# Mutating a minibinder against a rubrerythrin diiron-binding domain

The target is a rubrerythrin diiron-binding domain-containing protein from the Cyanobacteriota/Melainabacteria group: METLIEDVKLSIELEEKGHNFYTETAKKTNNPLAIATLKSLAERELIHIERIKEFYKNLTGEKKLASDWLKGVEVAPTKKALLKPIFISLKKNLDKRFETKEDINKAYEIAEGLERDSYSLYDKISKETDNDIAKKFYATLAAEEREHYAILDETLLYLNNPGEWFKRQERWIVEG

The starting binder is a 65-residue miniprotein: MTEEEEAEEYFAEIEKLFLEGLDIDDPDDEDEIAELQKRARRLIRYLLRHGYFDFAVAVFLFFFR

The target site is mostly helical. One stretch, from Pro77 to Asp95, mixes hydrophobic residues with lysines. Another, from Ile151 to Gly176, carries aromatic and acidic side chains, and Leu33 also belongs to the site.

All structures and outcomes here are computed, so experiments might tell a different story. Every mutation is in the binder. Each mutant is compared with the working design, the best so far, and its mutations are kept only if it ranks better. We begin with the starting binder, which the prediction cannot place reliably on the target.

## Tyr52Val/Phe53Met/Leu61Arg

Tyr52 lies in a loop, and Phe53 and Leu61 in helix 3; none has contacts we can trust. The mutant ranks worse. Its position also remains uncertain, so contacts cannot explain the decline.

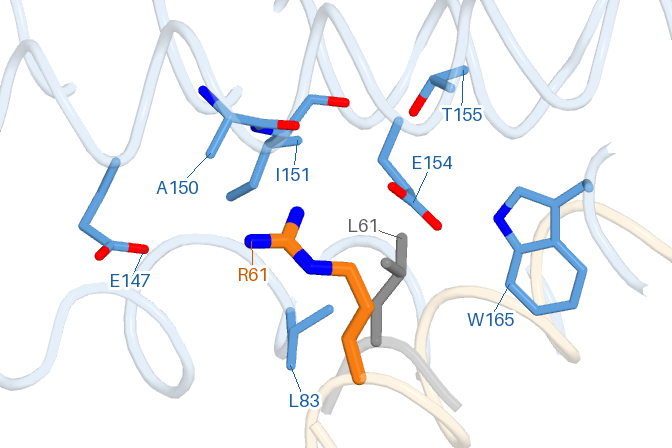
Leu61Arg is shown with target Leu83, Ile151 and Glu154, with the old side chain gray, the new one orange and target residues blue. Dashes in these pictures mark polar contacts in a single prediction; the description keeps to bonds found in a majority of the models.

## Phe11Trp/Ile44Leu/Leu48Phe

These swaps exchange hydrophobic residues in helix 1 (position 11) and helix 2 (44 and 48), again without known partners. Computed binding is about the same, and there is still no reliable binding mode to interpret.

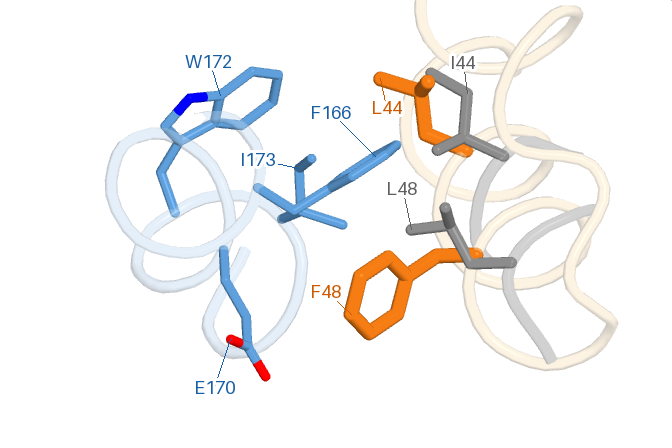
Leu48Phe and Ile44Leu are shown with target Phe166, Trp172 and Ile173.

## Val57Phe

Val57 is a small, branched residue in helix 3 with no established contacts. Predicted affinity is higher, and this mutant becomes the working design.

The binder now has a defined position, with Phe57 against target Leu33, Glu154, Thr155, Tyr158, Trp165 and Phe166. This single mutation accounts for the gain, probably because the ring fills a largely aromatic pocket that valine cannot span.

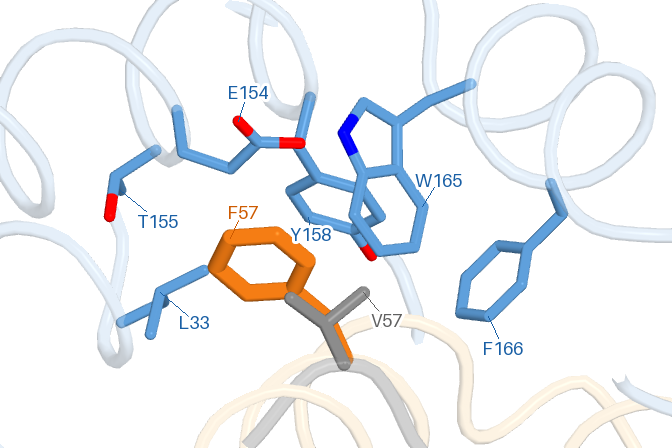
Val57Phe is shown with target Leu33, Tyr158, Trp165 and Phe166.

## Leu48Arg

Leu48, in helix 2, rests against target Phe166. The ranking hardly moves, so leucine stays. Arginine keeps the contact, perhaps through its aliphatic stem, although binder Phe57 no longer touches Phe166. Position 48 appears tolerant.

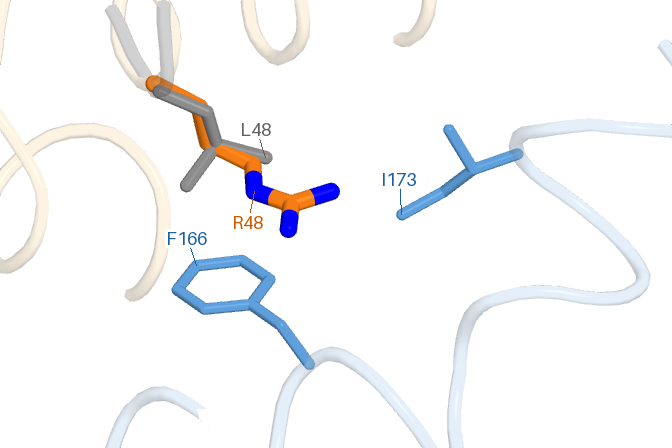
Leu48Arg is shown with target Phe166 and Ile173.

## Ile24Tyr/Phe57Val/Phe64Leu

Loop residue Ile24 grazes target Lys80, Phe57 fills its pocket, and Phe64 in helix 3 contacts target Trp172. The mutant is predicted to destabilize the complex.

Tyr24 settles against Lys80, and Leu64 moves to target Lys79, Ala150 and Glu154. Val57 retains target Leu33, Tyr158 and Trp165 but misses Glu154, Thr155 and Phe166. A less well filled pocket fits the earlier single mutant, though the other mutations may contribute.

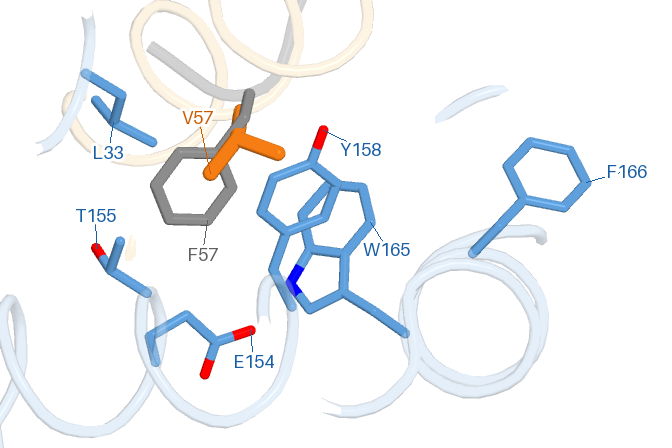
Phe57Val is shown with target Leu33, Thr155, Tyr158, Trp165 and Phe166.

## Phe11Tyr/Asp54Tyr/Val59Phe

Phe11 contacts target Lys91 and Leu94. In helix 3, Val59 touches target Phe87, while Asp54 lies against target Leu33 and Tyr158 and hydrogen-bonds to the latter through both backbone and side chain.

Computed binding goes down sharply, and the binder can no longer be placed with confidence. Crowding by the new rings or loss of the aspartate's hydrogen bond could be responsible.

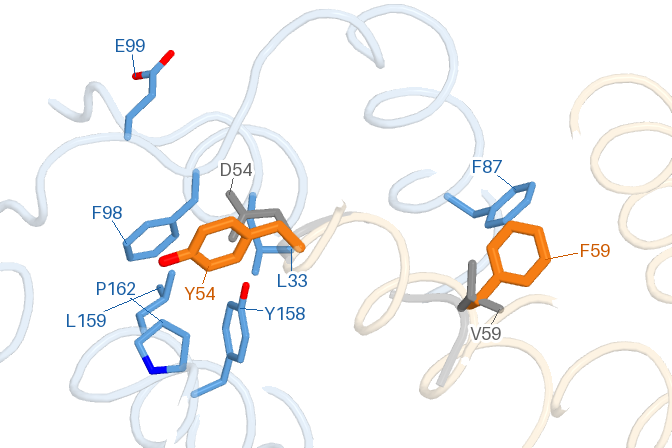
Asp54Tyr and Val59Phe are shown with target Leu33, Phe87 and Tyr158, with the mutant laid onto the earlier design's pose.

## Ile24Trp/Asp54Trp/Phe64Trp

Tryptophan replaces Ile24 near target Lys80, Asp54 at target Tyr158, and Phe64 at target Trp172. The mutant ranks far worse, again without a dependable pose. Both this mutant and the previous one put a large ring at 54, which suggests limited room there, but neither isolates that change.

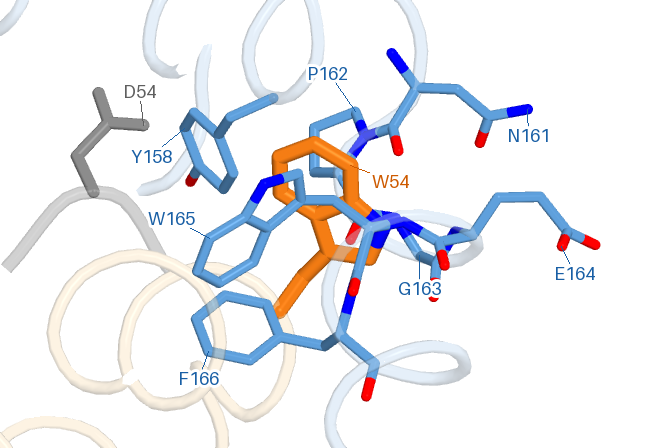
Asp54Trp is shown with target Tyr158, Trp165 and Phe166, with the mutant laid onto the earlier design's pose.

## Phe53Pro

Phe53, at the start of helix 3, touches target Tyr158 and forms a backbone hydrogen bond to it. Predicted affinity is essentially unchanged, and the mutation is not kept.

Pro53 gives up the packing but preserves the hydrogen bond, so the ring seems dispensable. Proline is often tolerated at the start of a helix, where its missing amide hydrogen costs little.

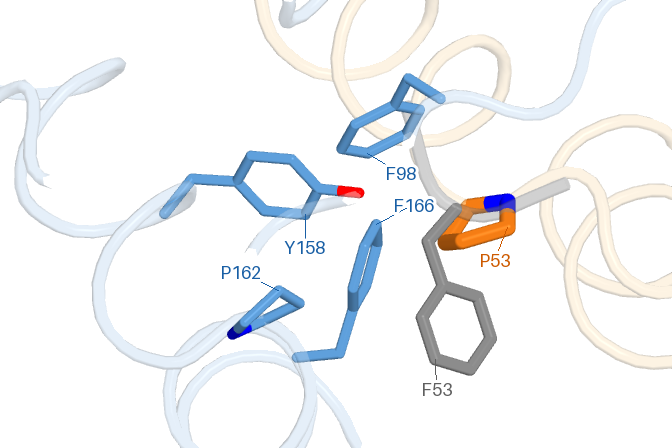
Phe53Pro is shown with target Tyr158, Pro162 and Phe166.

## Glu8Met/Phe11Leu/Phe55Ile

In helix 1, Glu8 has no lasting partner and Phe11 contacts target Lys91 and Leu94. Phe55, in helix 3, covers target Phe87, Leu90, Lys91 and Leu94. The combination is predicted to stabilize the complex, and all three mutations enter the working design.

Met8 reaches Leu94, Leu11 lies against Phe87 and Lys91, and Ile55 keeps its predecessor's partners. Aliphatic side chains may fit together more comfortably than rings on this hydrophobic helix face, but the gain belongs to the set.

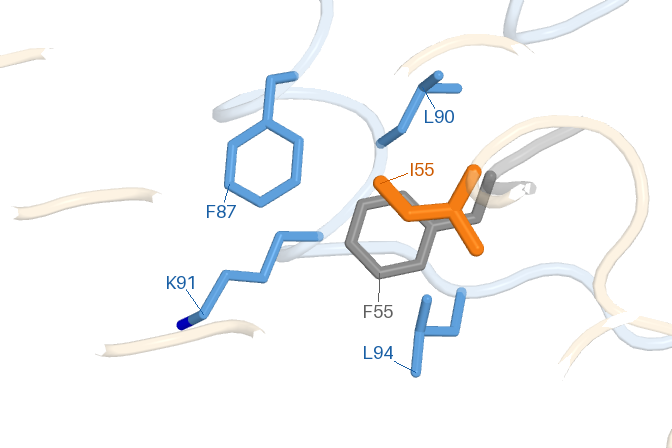
Phe55Ile is shown with target Phe87, Leu90, Lys91 and Leu94.

## Ala12Asp/Leu48Arg/Phe60His

Ala12, in helix 1, only brushes target Lys91. Leu48 contacts target Phe166, and Phe60, in helix 3, contacts target Trp165 and Gln169. Computed binding holds about level, so the working design stands.

Asp12 forms a salt bridge with Lys91, Arg48 forms one with target Glu170, and His60 adds a hydrogen bond to Gln169. Meanwhile, binder Arg65 trades target Glu154 and Gln169 for Glu147, and Phe57 loses Phe166. The gains may offset the losses, and new polar contacts must also repay the cost of shedding water.

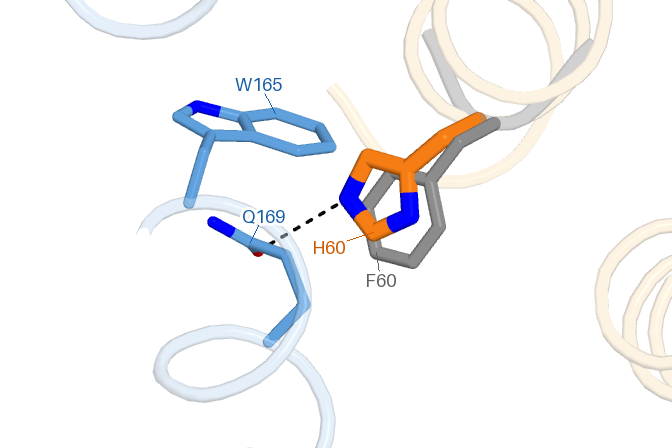
Phe60His is shown with target Trp165 and Gln169.

## Tyr52Leu/Ile55Asp/Phe60Arg

Tyr52 lies against target Leu94 and Lys96, Ile55 covers the patch around target Phe87 and Leu90, and Phe60 meets target Trp165 and Gln169. Predicted affinity is much lower.

Leu52 and Asp55 make only glancing contacts. Arg60 keeps Trp165, hydrogen-bonds to Gln169 and pairs with target Glu170. A plausible cost is exchanging hydrophobic packing at 55 for a carboxylate, which is better suited to water.

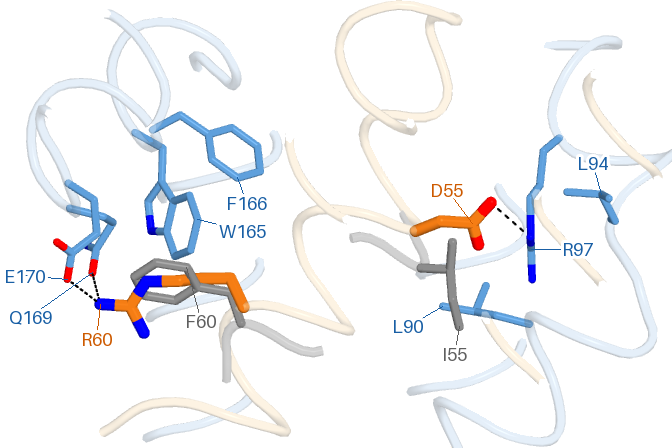
Phe60Arg and Ile55Asp are shown with target Leu90, Leu94, Trp165, Gln169 and Glu170.

## Ala12Asp/Phe53Pro/Ala58Val

Ala12 skims target Lys91, the Phe53 backbone hydrogen-bonds to target Tyr158, and Ala58 in helix 3 scarcely reaches target Leu90. Computed binding goes up substantially, and the working design takes all three mutations.

Asp12 pairs with Lys91, Pro53 retains the backbone bond, and Val58 nestles against target Ile86 and Phe87. Binder Asp25 also gains a salt bridge to target Lys79. Valine may fill space that alanine leaves empty. Asp12 and Pro53 have appeared in neutral mutants, but in other backgrounds, so Val58 cannot take sole credit.

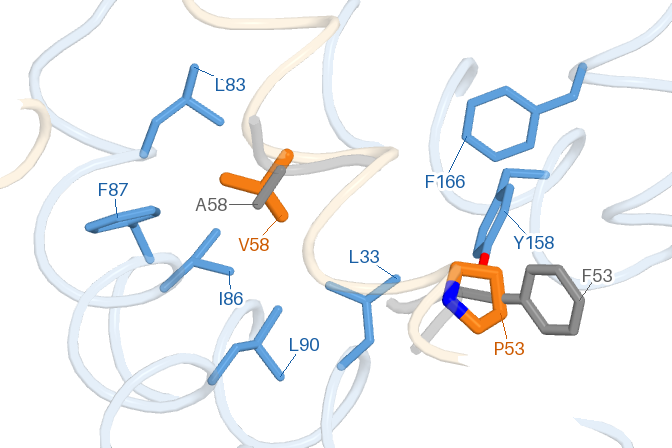
Phe53Pro and Ala58Val are shown with target Ile86, Phe87, Leu90 and Tyr158.

## Leu11Phe/Ile44Lys/Phe57Leu

Leu11 contacts target Phe87 and Lys91, Ile44 lightly touches target Phe166, and Phe57 occupies the aromatic pocket. This mutant ranks much worse.

Phe11 adds target Leu94, which binder Met8 loses, and Lys44 just grazes target Ile173. Leu57 keeps target Thr155, Tyr158 and Trp165 but not Leu33, Glu154 or Phe166. Like valine, leucine seems to underfill the pocket, though it is not tested alone.

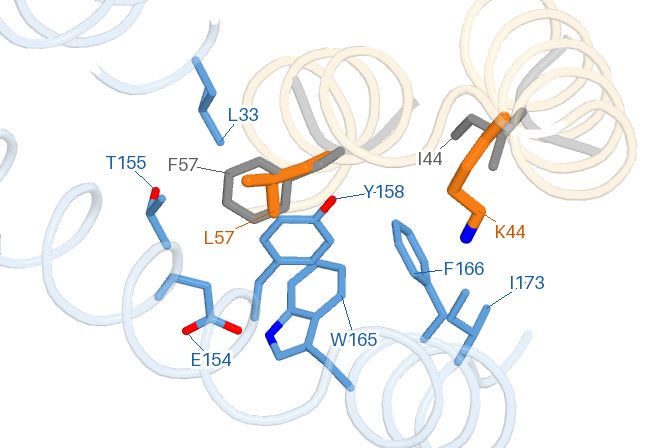
Phe57Leu and Ile44Lys are shown with target Leu33, Tyr158, Trp165, Phe166 and Ile173.

## Leu11Tyr/Arg41Lys/Leu61Tyr

Leu11 sits on target Phe87 and Lys91, and Arg41 in helix 2 on target Trp172 and Gly176. Leu61 contacts target Leu83 and forms a backbone hydrogen bond to target Lys80. The mutant is predicted to destabilize the complex severely.

Tyr11 adds target Leu94, while Lys41 keeps only Trp172. Tyr61 extends to target Glu147, Ile151 and Glu154 but loses the Lys80 bond, and the Asp25 salt bridge to target Lys79 disappears. The larger rings may shift the binder, though the contacts do not clearly explain so large a drop.

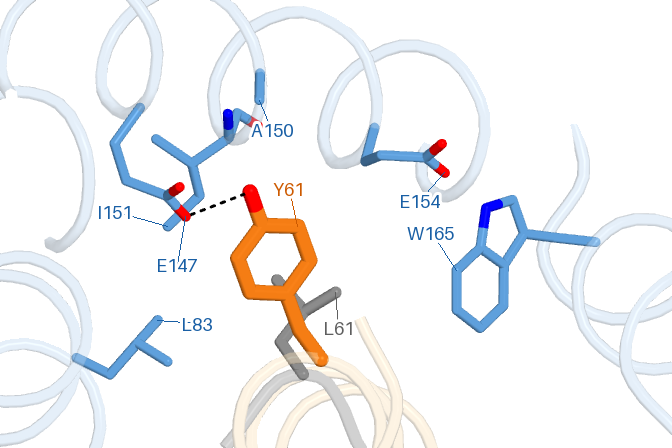
Leu61Tyr is shown with target Leu83, Glu147, Ile151 and Glu154.

## Phe18Met/Phe64Leu/Arg65Asn

Phe18, in helix 1, contacts target Leu83, Lys84 and Phe87, and Phe64 contacts target Trp172. Terminal Arg65 pairs with target Glu154 and hydrogen-bonds to target Gln169. Predicted affinity is about the same, and nothing is carried forward.

Met18 retains Lys84 and Phe87, while binder Phe62 picks up Leu83. Leu64 and Asn65 make only faint contacts. The Asp25 salt bridge and backbone bonds to target Lys80 also go, suggesting that these contacts and those of the binder's tail are expendable.

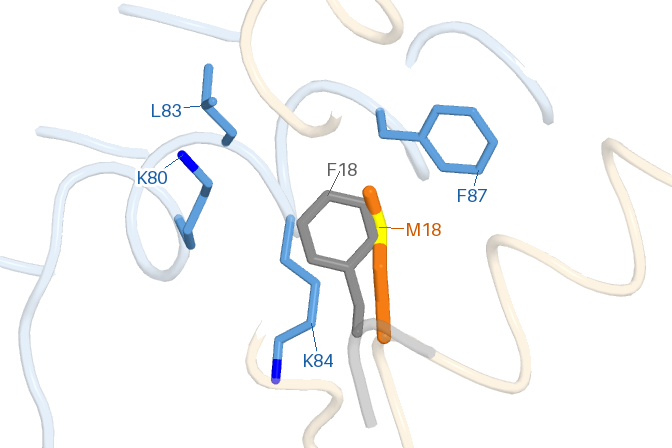
Phe18Met is shown with target Leu83, Lys84 and Phe87.

## Ile14Lys/Ile44Phe/Asp54Leu

Ile14, in helix 1, lies on target Phe87, Ile44 brushes target Phe166, and Asp54 hydrogen-bonds to target Tyr158. Computed binding goes down steeply.

The binder adopts a different pose, with Lys14 at target Glu147, Leu54 at target Ala36 and Lys39, and Phe44 without a steady partner. Putting a charge at hydrophobic position 14, removing the aspartate's hydrogen bond, or both may disfavor the earlier arrangement.

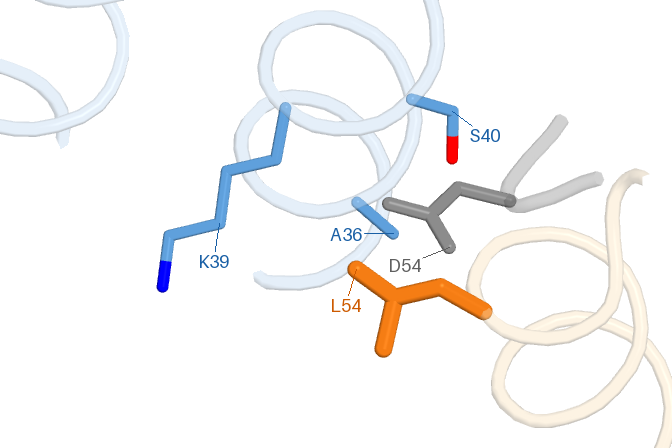
Asp54Leu is shown with target Ala36, Lys39 and Ser40, with the old binder laid onto the new pose.

## Leu11Ile/Phe18His/Phe60Asp

Leu11 and Phe18 both contact target Phe87, among other neighbors, and Phe60 now spans target Trp165, Gln169 and Trp172. Predicted affinity is far lower.

Ile11 keeps its partners and adds target Leu94, but His18 has no persistent contact and Asp60 retains only Trp165. Since Met18 and His60 occur in neutral mutants, phenylalanine itself seems unnecessary at either position. More likely, 18 needs hydrophobicity and 60 suits a neutral ring better than a charge.

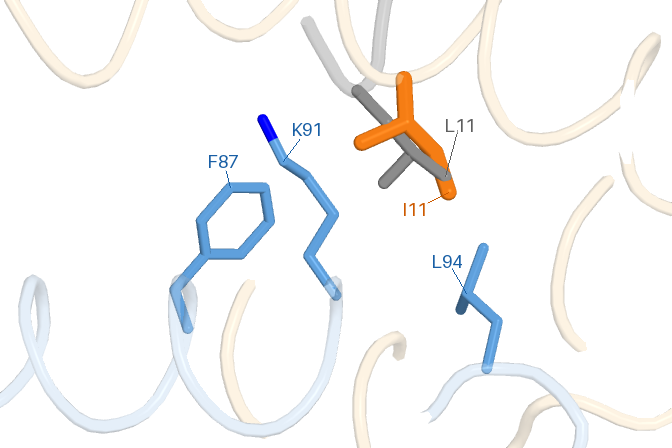
Leu11Ile is shown with target Phe87, Lys91 and Leu94.

## Glu15Gln/Gly51Glu/Val58Phe

Glu15, in helix 1, touches target Ile88 and pairs with target Lys91. Loop residue Gly51 has no regular partner, and Val58 contacts target Ile86 and Phe87. The mutant ranks considerably worse.

Gln15 loses the salt bridge and moves to Phe87, while the Glu51 backbone hydrogen-bonds to target Arg97. Phe58 adds target Leu83 and Leu90, but binder Phe18 loses Leu83 and Val59 loses Phe87. The ring may displace its neighbors, and the lost charge could also matter.

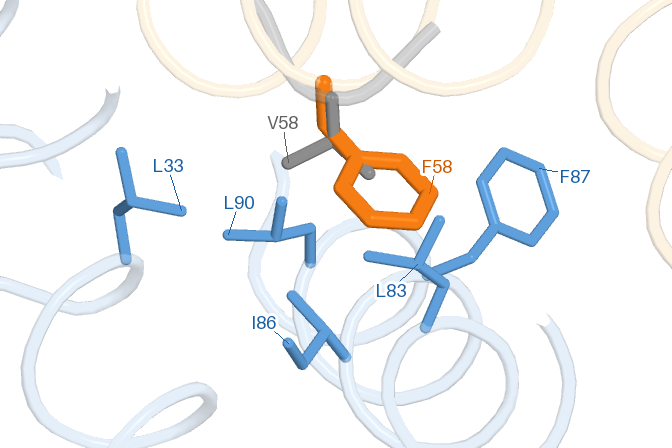
Val58Phe is shown with target Leu83, Ile86, Phe87 and Leu90.

## The resulting design

The best design carries Glu8Met/Phe11Leu/Ala12Asp/Phe53Pro/Phe55Ile/Val57Phe/Ala58Val. It ranks far better than the start, and its interface is predicted with confidence.

Its sequence is: MTEEEEAMEYLDEIEKLFLEGLDIDDPDDEDEIAELQKRARRLIRYLLRHGYPDIAFVVFLFFFR

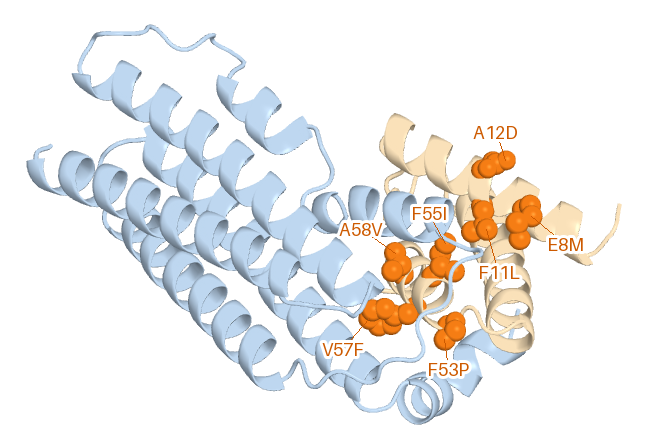
The whole final complex is shown with the target pale blue, the binder pale orange and side chains that differ from the start as orange spheres.

## What this target wants from a binder

The predictions favor an interface built around helix 3. The clearest preference, isolated by a single mutation, is phenylalanine at binder position 57, in the pocket lined by target Leu33, Tyr158, Trp165 and Phe166. Beside it, Asp54 hydrogen-bonds to target Tyr158, and a neutral ring at 60 meets target Trp165.

Along the target helix bearing Phe87, Leu90 and Leu94, they favor moderately sized hydrophobic residues: Met8, Leu11, Ile14, Ile55 and Val58, with phenylalanine or methionine at 18. Acidic residues at 12 and 15 complement target Lys91. Binder positions 48, 53, 64 and 65 appear more forgiving.

The predictions disfavor smaller side chains at 57, bulky or hydrophobic replacements at 54, charges at 14, 55 and 60, and added aromatic bulk at 11, 58, 59 and 61. These warnings are tentative because most rest on combined mutations. Overall, the predictions favor side chains that fit the hydrophobic surfaces, and extra contacts alone do not ensure a better design.